# Nanobody variants against the HxsD protein of Pseudoxanthomonas

The target was the His-Xaa-Ser system protein HxsD from Pseudoxanthomonas; the stretch used may be one domain of the full protein. The binder was a nanobody, a single antibody domain of 125 residues. Everything said here about structure or binding was computed, and none of it was measured.

Target sequence: MDSIELELDAMFFDVDVIARTAYRYSGDFYVLVKSAGANHVVTLRPRTSDIDMADLAARFQTDACDDRLRAQVALHTGDLQRLLMREALESAEPKGDNRL

Starting binder sequence: QVQLVESGGGSVQAGGSLRLSCAASGRTISNYALAWFRQAPGKERENVAVITASGGSTYYAESVKGRFTISRDNAKNTVYLQMNSLKPEDTAVYYCAADQNVIFAFGFDWGYDYWGQGTQVTVSS

The predicted pose of the binder on its target:
């Protein structure tokens, strides 16, 4: 059964993002992700011959970009949330503002 | 290069627990992906658990989720498999595997360069 390979930029995609994306494909595919210098190399082999291979590399790349965006949004939202919480505490009553 | 030696196998009653250890020598494995595989008689070798290189993320086969836990101790250069609620179906030779360049692999064993000799686990009813 044939497989596909694709390369993803290691500076752009961190390893945790690629692993998360790859794991979502593991129900239908055998999955291997390896470091290869400046790139991560992803190999996908369908577990059965009836699995849809159409545009598979593009589908994976799109999902990886989406997962990267989600990871970046989570970081910025967490930072913003901490900043907004700090500003709220600084403007609130000086005493007894401990919520827990 | 890297040599892997499994230990901690043995016989146990169903419902029991075992902890497997895989000690590495030759190089530190702190930046290696590590995995446990098993092979029952007459069956293909299957991936049981994976721990990613430096991130500590873990992944498991559905047949062992909630019962098995993979972990690593980089100071001891060792990877572990804690096996709880063991079933007769878990009877197999268990192998640890390592690779420096694997970020994630699940399904086949073709991604790992280094393998131990295996340790037998037998679960009786």
């Amino acid at each position: 059964m044939d497989s596909i390979e694709l390369e993803l930029d290691a500076m752009f995609f961190d390893v945790d993002v690629i692993a998360r994306t790859a794991y979502r494909y593991s129900g239908d595919f055998y999955v291997l992700v390896k470091s290869a210098g400046a790139n991560h190399v992803v190999t996908l082999r369908p577990r059965t011959s009836d699995i849809d291979m159409a545009d598979l590399a593009a589908r994976f790349q799109t999902d990886a970009c989406d997962d990267r965006l989600r990871a970046q949004v989570a970081l910025h939202t967490g930072d913003l949330q901490r900043l907004l919480m700090r500003e709220a505490l600084e403007s609130a009553e000086p005493k007894g503002d401990n919520r827990l | 290069q890297v040599q892997l030696v499994e230990s901690g196998g043995g016989s146990v009653q169903a419902g029991g627990s075992l902890r497997l250890s895989c000690a590495a020598s030759g190089r530190t494995i702190s930046n290696y992906a590590l995995a446990w595989f098993r092979q029952a008689p007459g069956k293909e070798r299957e991936n049981v658990a994976v721990i990613t290189a430096s991130g500590g993320s873990t992944y498991y086969a559905e047949s062992v989720k909630g019962r098995f836990t993979i972990s690593r101790d980089n100071a001891k250069n060792t990877v572990y498999l804690q096996m709880n609620s063991l079933k007769p179906e878990d009877t197999a030779v268990y192998y640890c595997a390592a690779d420096q360049n694997v970020i994630f692999a699940f399904g086949f064993d073709w991604g790992y360069d280094y393998w131990g000799q295996g340790t037998q686990v037998t679960v009786s009813s």

Residues were numbered sequentially along each chain as shown, not by an antibody numbering scheme.

## The site and the starting interface

The target site had two faces. One was helical: V15, D16, A19, R20, A22, Y23 and S26. The other was made of strands, with F29 through S35 in one run and H40, T43 and R45 nearby, plus R47 in a loop. Much of it was greasy, but charged and polar groups (D16, R20, K34, H40, R45, R47) sat around the greasy parts.

The starting binder met this site mostly through its CDR3 loop. The backbones of N101, I103, F104 and F106 hydrogen-bonded with the target's strand at S35, V33 and V31. Between those anchors, I103 lay over V15, V33, K34, S35 and H40, and F104 filled a pocket formed by A19, A22, Y23, V31 and V33. V102 covered L32 and K34, A105 and W110 rested on L32, and F108 sat on Y30 and R45. Outside CDR3, Y59 in CDR2 stacked its bulk against Y23, and framework residue K65 hydrogen-bonded to the same tyrosine.

Each variant below carried two swaps, made together on the running best, so a result belongs to the pair unless another variant separates them.

## 1. D99R and G107W

The swaps were D99R and G107W, both in CDR3, and their consequence was that predicted binding worsened. The running best stayed the starting design.

Before the change, D99 made only slight contact with the target's K34, and G107 lay lightly against Y30 and R47. The model could not place either new side chain with confidence, so no replacement contacts can be described. One possible reason is charge: R99 would have put a positive group near the positive K34, where D99 had been negative.

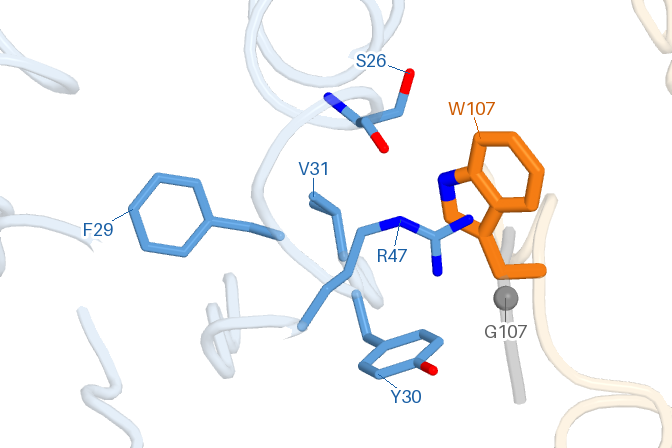
Close-up of G107W, with the old side chain in gray, the new one in orange and target residues S26, F29, Y30, V31 and R47 in blue. The close-ups each come from a single predicted structure, whose polar contacts are dashed; the description keeps to bonds found in a majority of the models.

## 2. F104H and G107N

Variant F104H, G107N had lower predicted affinity for the target than the running best, which was kept.

F104 had been the binder's plug in the greasy pocket between helix and strand, touching A19, A22, Y23, V31 and V33, while its backbone bonded with that of V33. G107 again started from light contact with Y30 and R47. Neither H104 nor N107 settled into a trustworthy position. Histidine is more polar than phenylalanine, which probably made it a poorer match for that pocket, though N107 may have contributed.

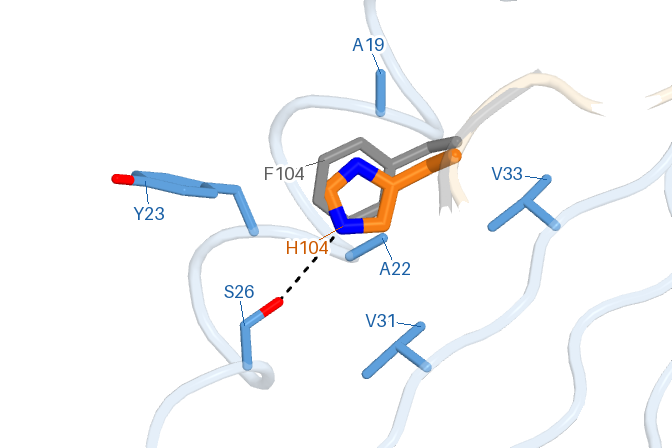
Close-up of F104H beside target residues A19, A22, Y23, S26, V31 and V33.

## 3. N101W and V102K

For N101W with V102K, the predicted change in binding was a decrease, and neither swap was carried forward.

N101 had touched the target through its backbone, paired with the backbone of S35. Its neighbor V102 had used its side chain, covering L32 and K34. After the swaps, the model gave no dependable placement for W101 or K102. A likely factor was repulsion, since K102 would have brought a second positive charge close to the target's K34.

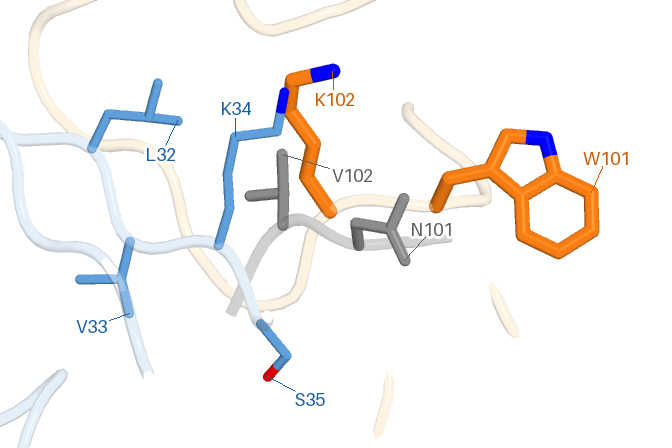
Close-up of V102K and N101W near target residues L32, V33, K34 and S35.

## 4. V102W and G111N

With V102W and G111N introduced, the model showed looser predicted binding. The starting design remained the running best.

V102 was again the residue resting on L32 and K34. G111, near the end of CDR3, made only passing contact with the same two target residues. Both replacements were left without a reliable pose. Tryptophan is far larger than valine, and the space over L32 and K34 may not have had room for it; the share owed to N111 is unknown.

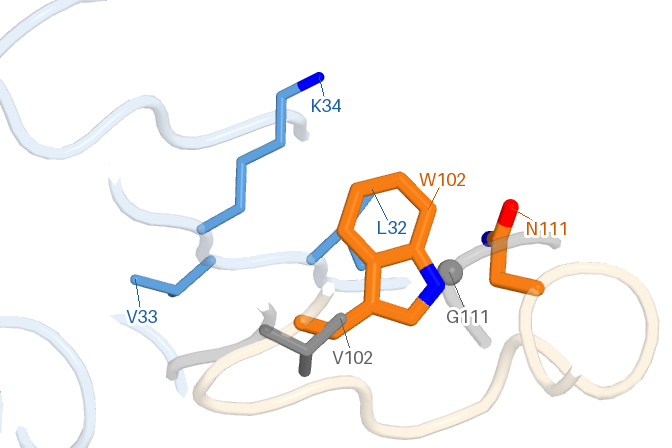
Close-up of V102W and G111N near target residues L32, V33 and K34.

## 5. G55H and G107T

G55H with G107T was neutral for predicted binding, so the running best did not change.

G55, in CDR2, had only brushed the target's D16. H55 rested against D16 and hydrogen-bonded to it. T107 stayed a light contact, now near Y30, V31 and L32 rather than Y30 and R47. Elsewhere, the binder's W110 gained packing against R45. These additions looked helpful on paper, and the contacts do not explain why they brought no predicted gain.

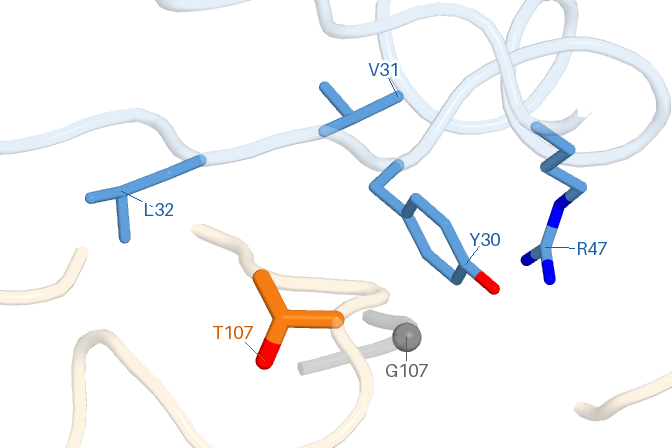
Close-up of G107T near target residues Y30, V31, L32 and R47.

## 6. D99Y and F108M

The swaps were D99Y and F108M, and the consequence reported was that predicted binding worsened. Both were dropped.

D99 had made its slight contact with K34. F108 had done more, laying its ring against Y30 and the side chain of R45. Neither Y99 nor M108 received a confident position. Methionine is greasy but has no aromatic ring, so it may have been a weaker partner for Y30 and R45. The loss of the negative charge at position 99 could not be separated from this.

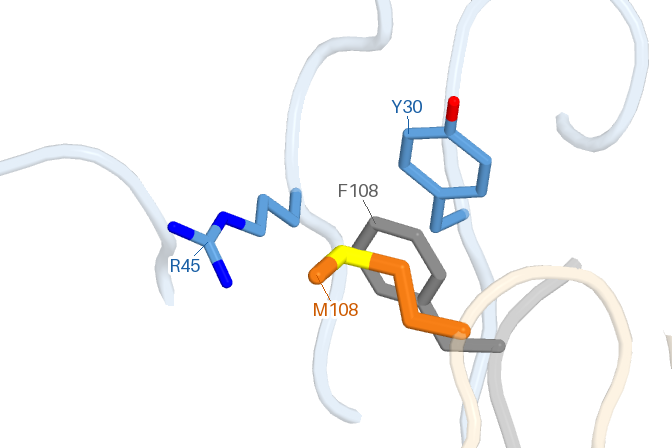
Close-up of F108M near target residues Y30 and R45.

## 7. A105P and F106W

Variant A105P, F106W had lower predicted affinity than the running best, and the starting design was kept.

A105 had placed its small side chain on the target's L32. F106 had held on through its backbone, paired with that of V31. The model was unsure where both P105 and W106 belonged, so the fate of these contacts is unclear. Tryptophan's extra size may have been hard to accommodate at position 106, but P105 changed the loop at the same time.

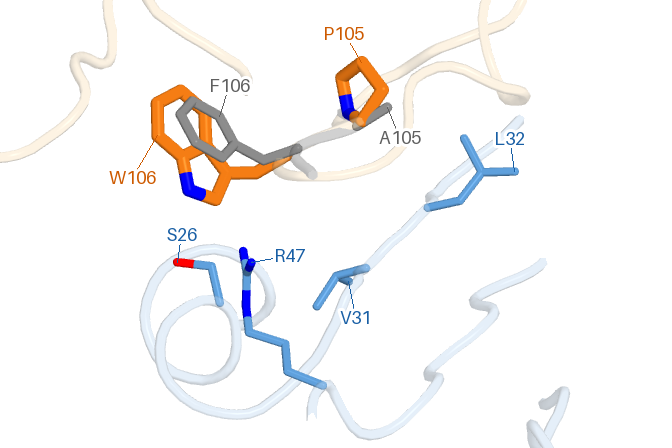
Close-up of F106W and A105P near target residues S26, V31, L32 and R47.

## 8. N101S and G111S

For N101S with G111S, the predicted change in binding was essentially none, and the running best stood.

S101 kept the backbone pairing with S35 that N101 had made. S111 still grazed L32 but no longer K34. Around them, the binder's T52 gained a hydrogen bond to D16, and Y59 gained packing on R20 and a hydrogen bond to its backbone, while W110 lost its packing on L32. Swapping one small polar residue for another at position 101 probably cost little because the contact there ran through the backbone.

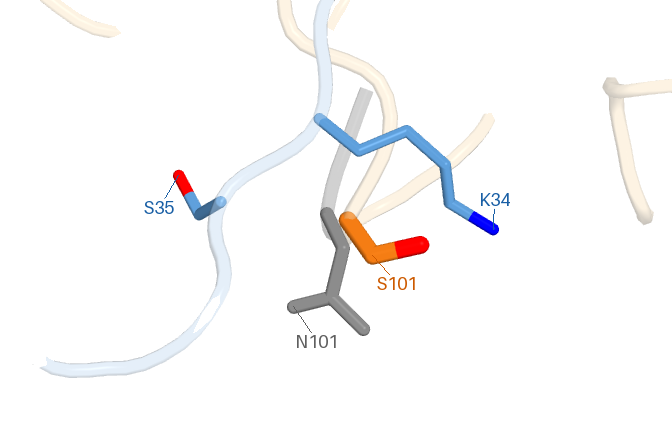
Close-up of N101S near target residues K34 and S35.

## 9. I103V and A105L

With I103V and A105L introduced, the model showed looser predicted binding, and neither swap was kept.

I103 had been a central CDR3 contact, covering V15, V33, K34, S35 and H40 while its backbone paired with V33. A105 had rested on L32. The new V103 and L105 had no confident placement. Valine is smaller than isoleucine and may have covered less of that broad surface, although the bulkier L105 could equally have been the problem.

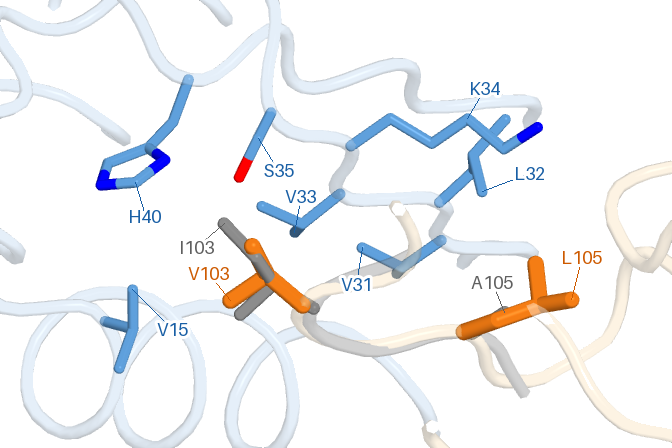
Close-up of I103V and A105L near target residues V15, V31, L32, V33, K34, S35 and H40.

## 10. I103E and G111A

I103E with G111A was strongly favorable for predicted binding. Both swaps were carried forward, and this variant became the running best.

E103 kept its predecessor's packing on V15, V33, K34 and S35, as well as the backbone pairing with V33. Where I103 had only packed against H40, E103 hydrogen-bonded to it. A111 touched L32 lightly, much as G111 had. In CDR2, T52 and S54 gained hydrogen bonds to D16, and Y59 gained one to the backbone of R20; N101 lost its pairing with S35. A polar side chain probably suited the surroundings of S35 and H40 better than a purely greasy one, but G111A was not tested apart from it.

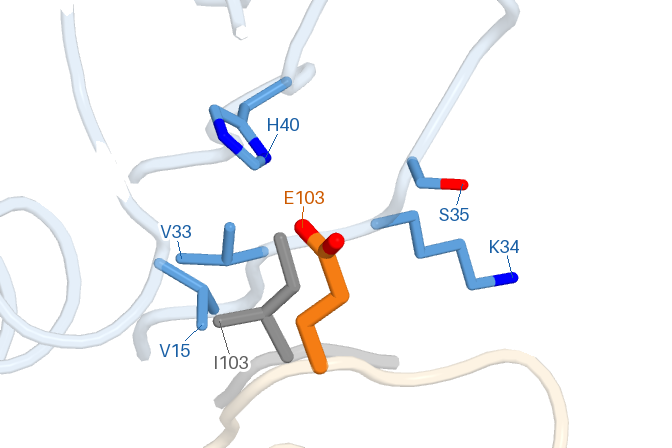
Close-up of I103E near target residues V15, V33, K34, S35 and H40.

## 11. Y59F and G107Y

The swaps were Y59F and G107Y, and the consequence was that predicted binding worsened by a large margin. The variant with E103 and A111 remained the running best.

Y59 had packed on A19, R20 and Y23 and hydrogen-bonded to the backbone of R20. F59 kept the packing but lost that bond. Y107, in place of a glycine that had made only light contact, packed on S26, Y30 and R47. Hydrogen bonds from T52 and S54 to D16, and from E103 to H40, also vanished. Phenylalanine lacks tyrosine's hydroxyl, which likely accounts for the lost bond to R20, though not necessarily for the whole drop.

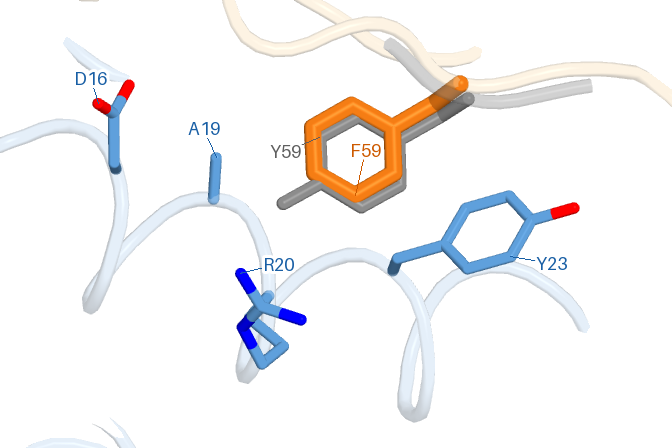
Close-up of Y59F near target residues D16, A19, R20 and Y23.

## 12. A105M and F106L

Variant A105M, F106L had far lower predicted affinity than the running best, which was unchanged.

M105 still sat on L32, as A105 had. F106 had by then been packing on Y23 and S26; L106 packed on A22 and Y23 and kept the backbone pairing with V31. Some contacts were gained, including N101 with S35, W110 with R45 and A111 with L32. Others were lost: Y59 let go of R20, and F104 no longer packed on V31. Leucine has no aromatic ring to set against Y23, which may have mattered, but M105 could also have disturbed the loop.

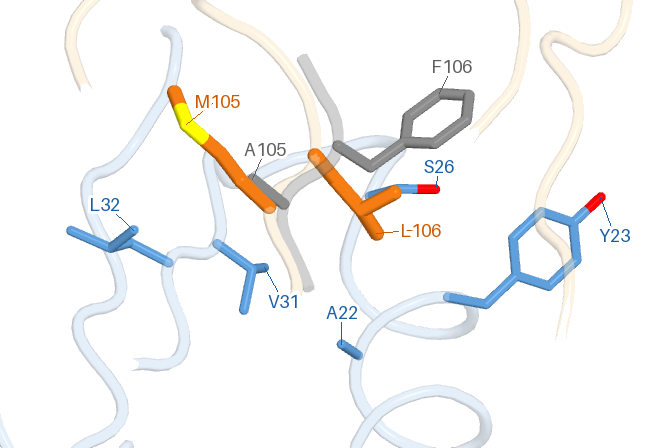
Close-up of F106L and A105M near target residues A22, Y23, S26, V31 and L32.

## 13. Y59K and E103Q

For Y59K with E103Q, the predicted change in binding was a large decrease. Neither swap was kept.

K59 held on to Y23 and hydrogen-bonded to S26, but gave up A19 and R20, both of which Y59 had covered. Q103 kept V15, V33 and S35 and the backbone pairing with V33, and it hydrogen-bonded to S35 instead of H40; its packing on K34 was gone. N101 regained its pairing with S35, while S57 lost a bond to D16, Y60 lost a backbone bond to Y23, and A105 came off L32. Lysine's positive charge was probably unwelcome near the target's R20.

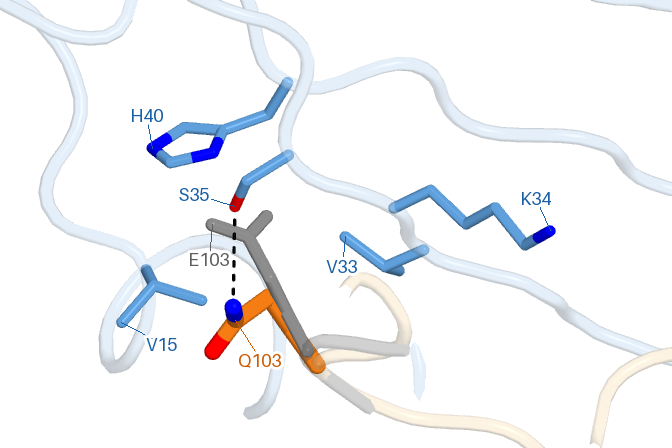
Close-up of E103Q near target residues V15, V33, K34, S35 and H40.

## 14. Y59N and F106Y

With Y59N and F106Y introduced, the model showed much looser predicted binding, and the running best was retained.

N59 made no steady contact with the target, so everything Y59 had supplied at A19, R20 and Y23 was lost. Y106, by contrast, looked busy: it hydrogen-bonded to the backbone of A19, packed on A22, Y23, S26 and V31, and kept the backbone pairing with V31. F104 also reached V15 and I18, and N101 paired with S35. The bonds from T52, S54 and S57 to D16 disappeared. Asparagine is much smaller than tyrosine and has no ring, which plausibly left the helix uncovered.

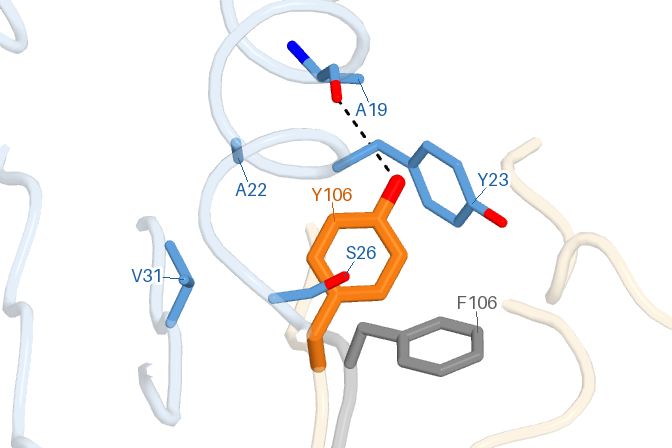
Close-up of F106Y near target residues A19, A22, Y23, S26 and V31.

## 15. G56A and E103N

G56A with E103N was neutral for predicted binding, and the running best kept G56 and E103.

A56 stayed in light contact with D16, just as the glycine had. N103 still packed on V15, V33 and K34 and kept the backbone pairing with V33. It lost the hydrogen bond to H40 but made new ones to S35, to both its backbone and its side chain. S57 lost its bond to D16. The polar contacts with S35 may have made up for the one given up at H40.

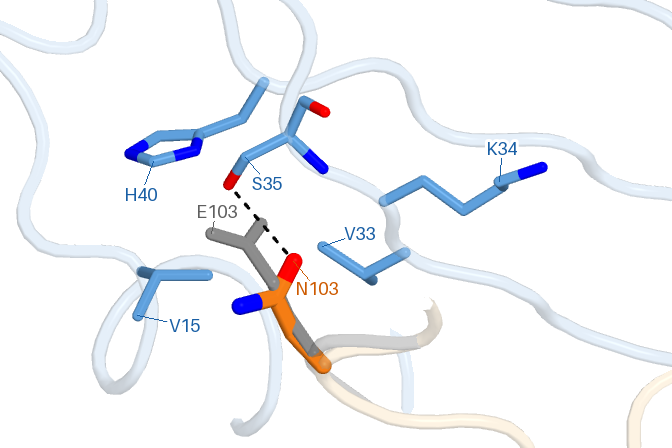
Close-up of E103N near target residues V15, V33, K34, S35 and H40.

## 16. E103D and A105N

The swaps were E103D and A105N, and their consequence was that predicted binding worsened. The running best was unchanged.

D103 kept V15, V33 and the backbone pairing, and hydrogen-bonded to S35, but lost the packing on K34 and S35 and the bond to H40. N105 still rested on L32. T52 and S57 lost bonds to D16, and V102 came away from K34. Asparagine's polar side chain was probably a poorer match than alanine for the greasy L32, though D103 may share the blame.

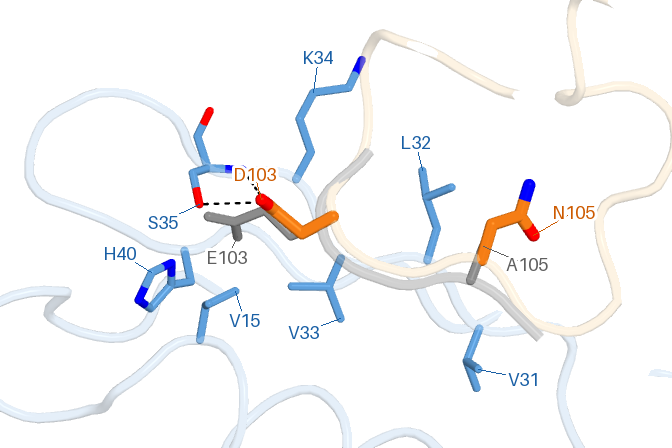
Close-up of E103D and A105N near target residues V15, V31, L32, V33, K34, S35 and H40.

## 17. S54I and W110E

Variant S54I, W110E had higher predicted affinity than the running best. Both swaps were carried forward, joining E103 and A111 in a new running best.

S54, in CDR2, had hydrogen-bonded to D16; I54 gave that up and only skimmed the same residue. At the far end of CDR3, W110 had made light contact with R45, and E110 formed a salt bridge with it. F108 gained packing on T43, while T52 lost its bond to D16 and V102 its packing on K34. The pairing of opposite charges at E110 and R45 is the likeliest source of the gain, but S54I was not tested alone.

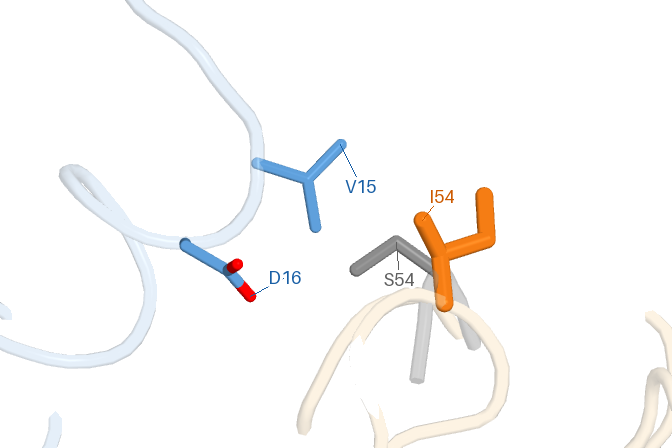
Close-up of S54I near target residues V15 and D16.

## 18. A33L and V102A

For A33L with V102A, the predicted change in binding was an increase. Both swaps were kept, and the running best moved again.

Position 33, in CDR1, had no steady contact with the target either before or after the swap. V102 had packed on L32; the smaller A102 only lightly met L32, V33 and K34. The direct contacts therefore thinned slightly while the prediction improved, and they do not explain the result.

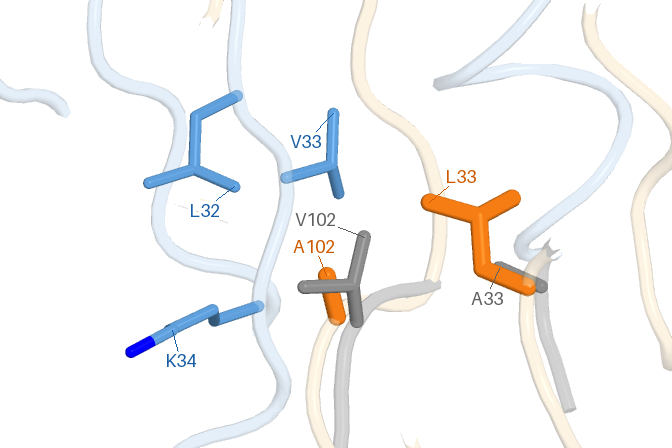
Close-up of V102A and A33L near target residues L32, V33 and K34.

## 19. Y59K and A105S

With Y59K and A105S introduced, the model showed much looser predicted binding. Neither swap was carried forward.

Y59 had been packing on A19 and Y23. K59 kept Y23, lost A19 and hydrogen-bonded to S26, as it had when paired with E103Q. S105 stayed on L32 and added a hydrogen bond to the backbone of V31. A102 packed on K34, but K65 lost its packing on Y23 and E103 its bond to H40. Lysine has no aromatic ring to offer Y23, a likely weakness, though S105 changed at the same time.

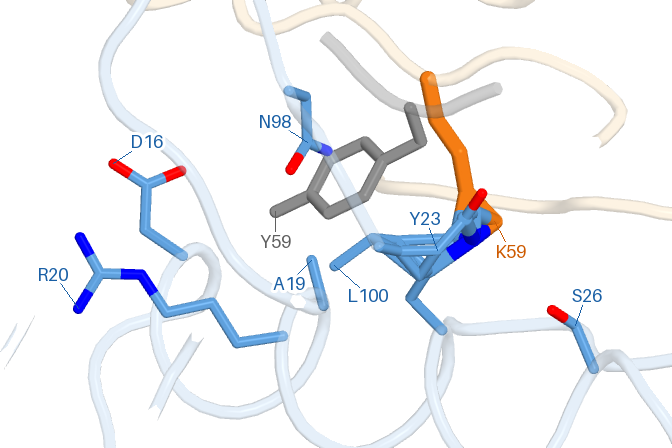
Close-up of Y59K near target residues D16, A19, R20, Y23, S26, N98 and L100.

## The best design overall

The best design was the variant reached with A33L and V102A. Relative to the start, it carried A33L, S54I, V102A, I103E, W110E and G111A, and its predicted binding was far better.

Final binder sequence: QVQLVESGGGSVQAGGSLRLSCAASGRTISNYLLAWFRQAPGKERENVAVITAIGGSTYYAESVKGRFTISRDNAKNTVYLQMNSLKPEDTAVYYCAADQNAEFAFGFDEAYDYWGQGTQVTVSS

Its modelled interface was confident. E103 packed on V15, V33, K34 and S35 and hydrogen-bonded to H40 and to the backbone of S35. F104 filled its original pocket, F106 packed on Y23 and S26, and A105 stayed on L32. F108 spread over Y30, V31, L32, T43 and R45, next to the salt bridge between E110 and R45. In CDR2, I54 rested on V15 and Y59 on A19 and Y23. Y60 and K65 both hydrogen-bonded to Y23.

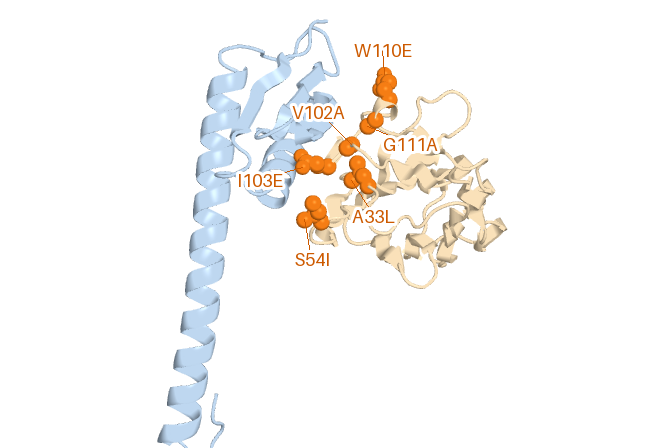
The whole final complex, with the target in pale blue, the binder in pale orange and the side chains that differ from the start as orange spheres.

## What this target wants from a binder

The predictions favored a CDR3 that runs along the target's strand from V31 to S35, with backbone pairing at V33 and V31, and a CDR2 that covers the helix around Y23.

Position 59 favored tyrosine. Phenylalanine, asparagine and lysine all came with large predicted losses, lysine twice with different partners, although none was tried alone. Positions 104, 106 and 108 favored phenylalanine. The evidence is broadest at 106, where tryptophan, leucine and tyrosine all appeared in worse variants; 104 and 108 were each tested only once.

Position 103 favored a polar side chain that can serve S35 and H40. Glutamate came with the largest gain, and asparagine, tried with G56A, roughly matched it. Aspartate and glutamine appeared in worse variants, but with other swaps that may be to blame. Position 110 favored a negative charge facing R45.

Positions 102 and 105 favored small side chains near L32. At 102, alanine appeared in a better variant, while lysine and tryptophan appeared in worse ones. At 105, no replacement for alanine, larger or more polar, appeared in a variant that held its ground.

The predictions advised against adding positive charge near K34 or R20, and against bulk over L32 and K34. They also advised against judging a swap by its new contacts alone: H55 gained a bond to D16 with no predicted benefit, and Y106 gained several contacts in a variant that fell far behind.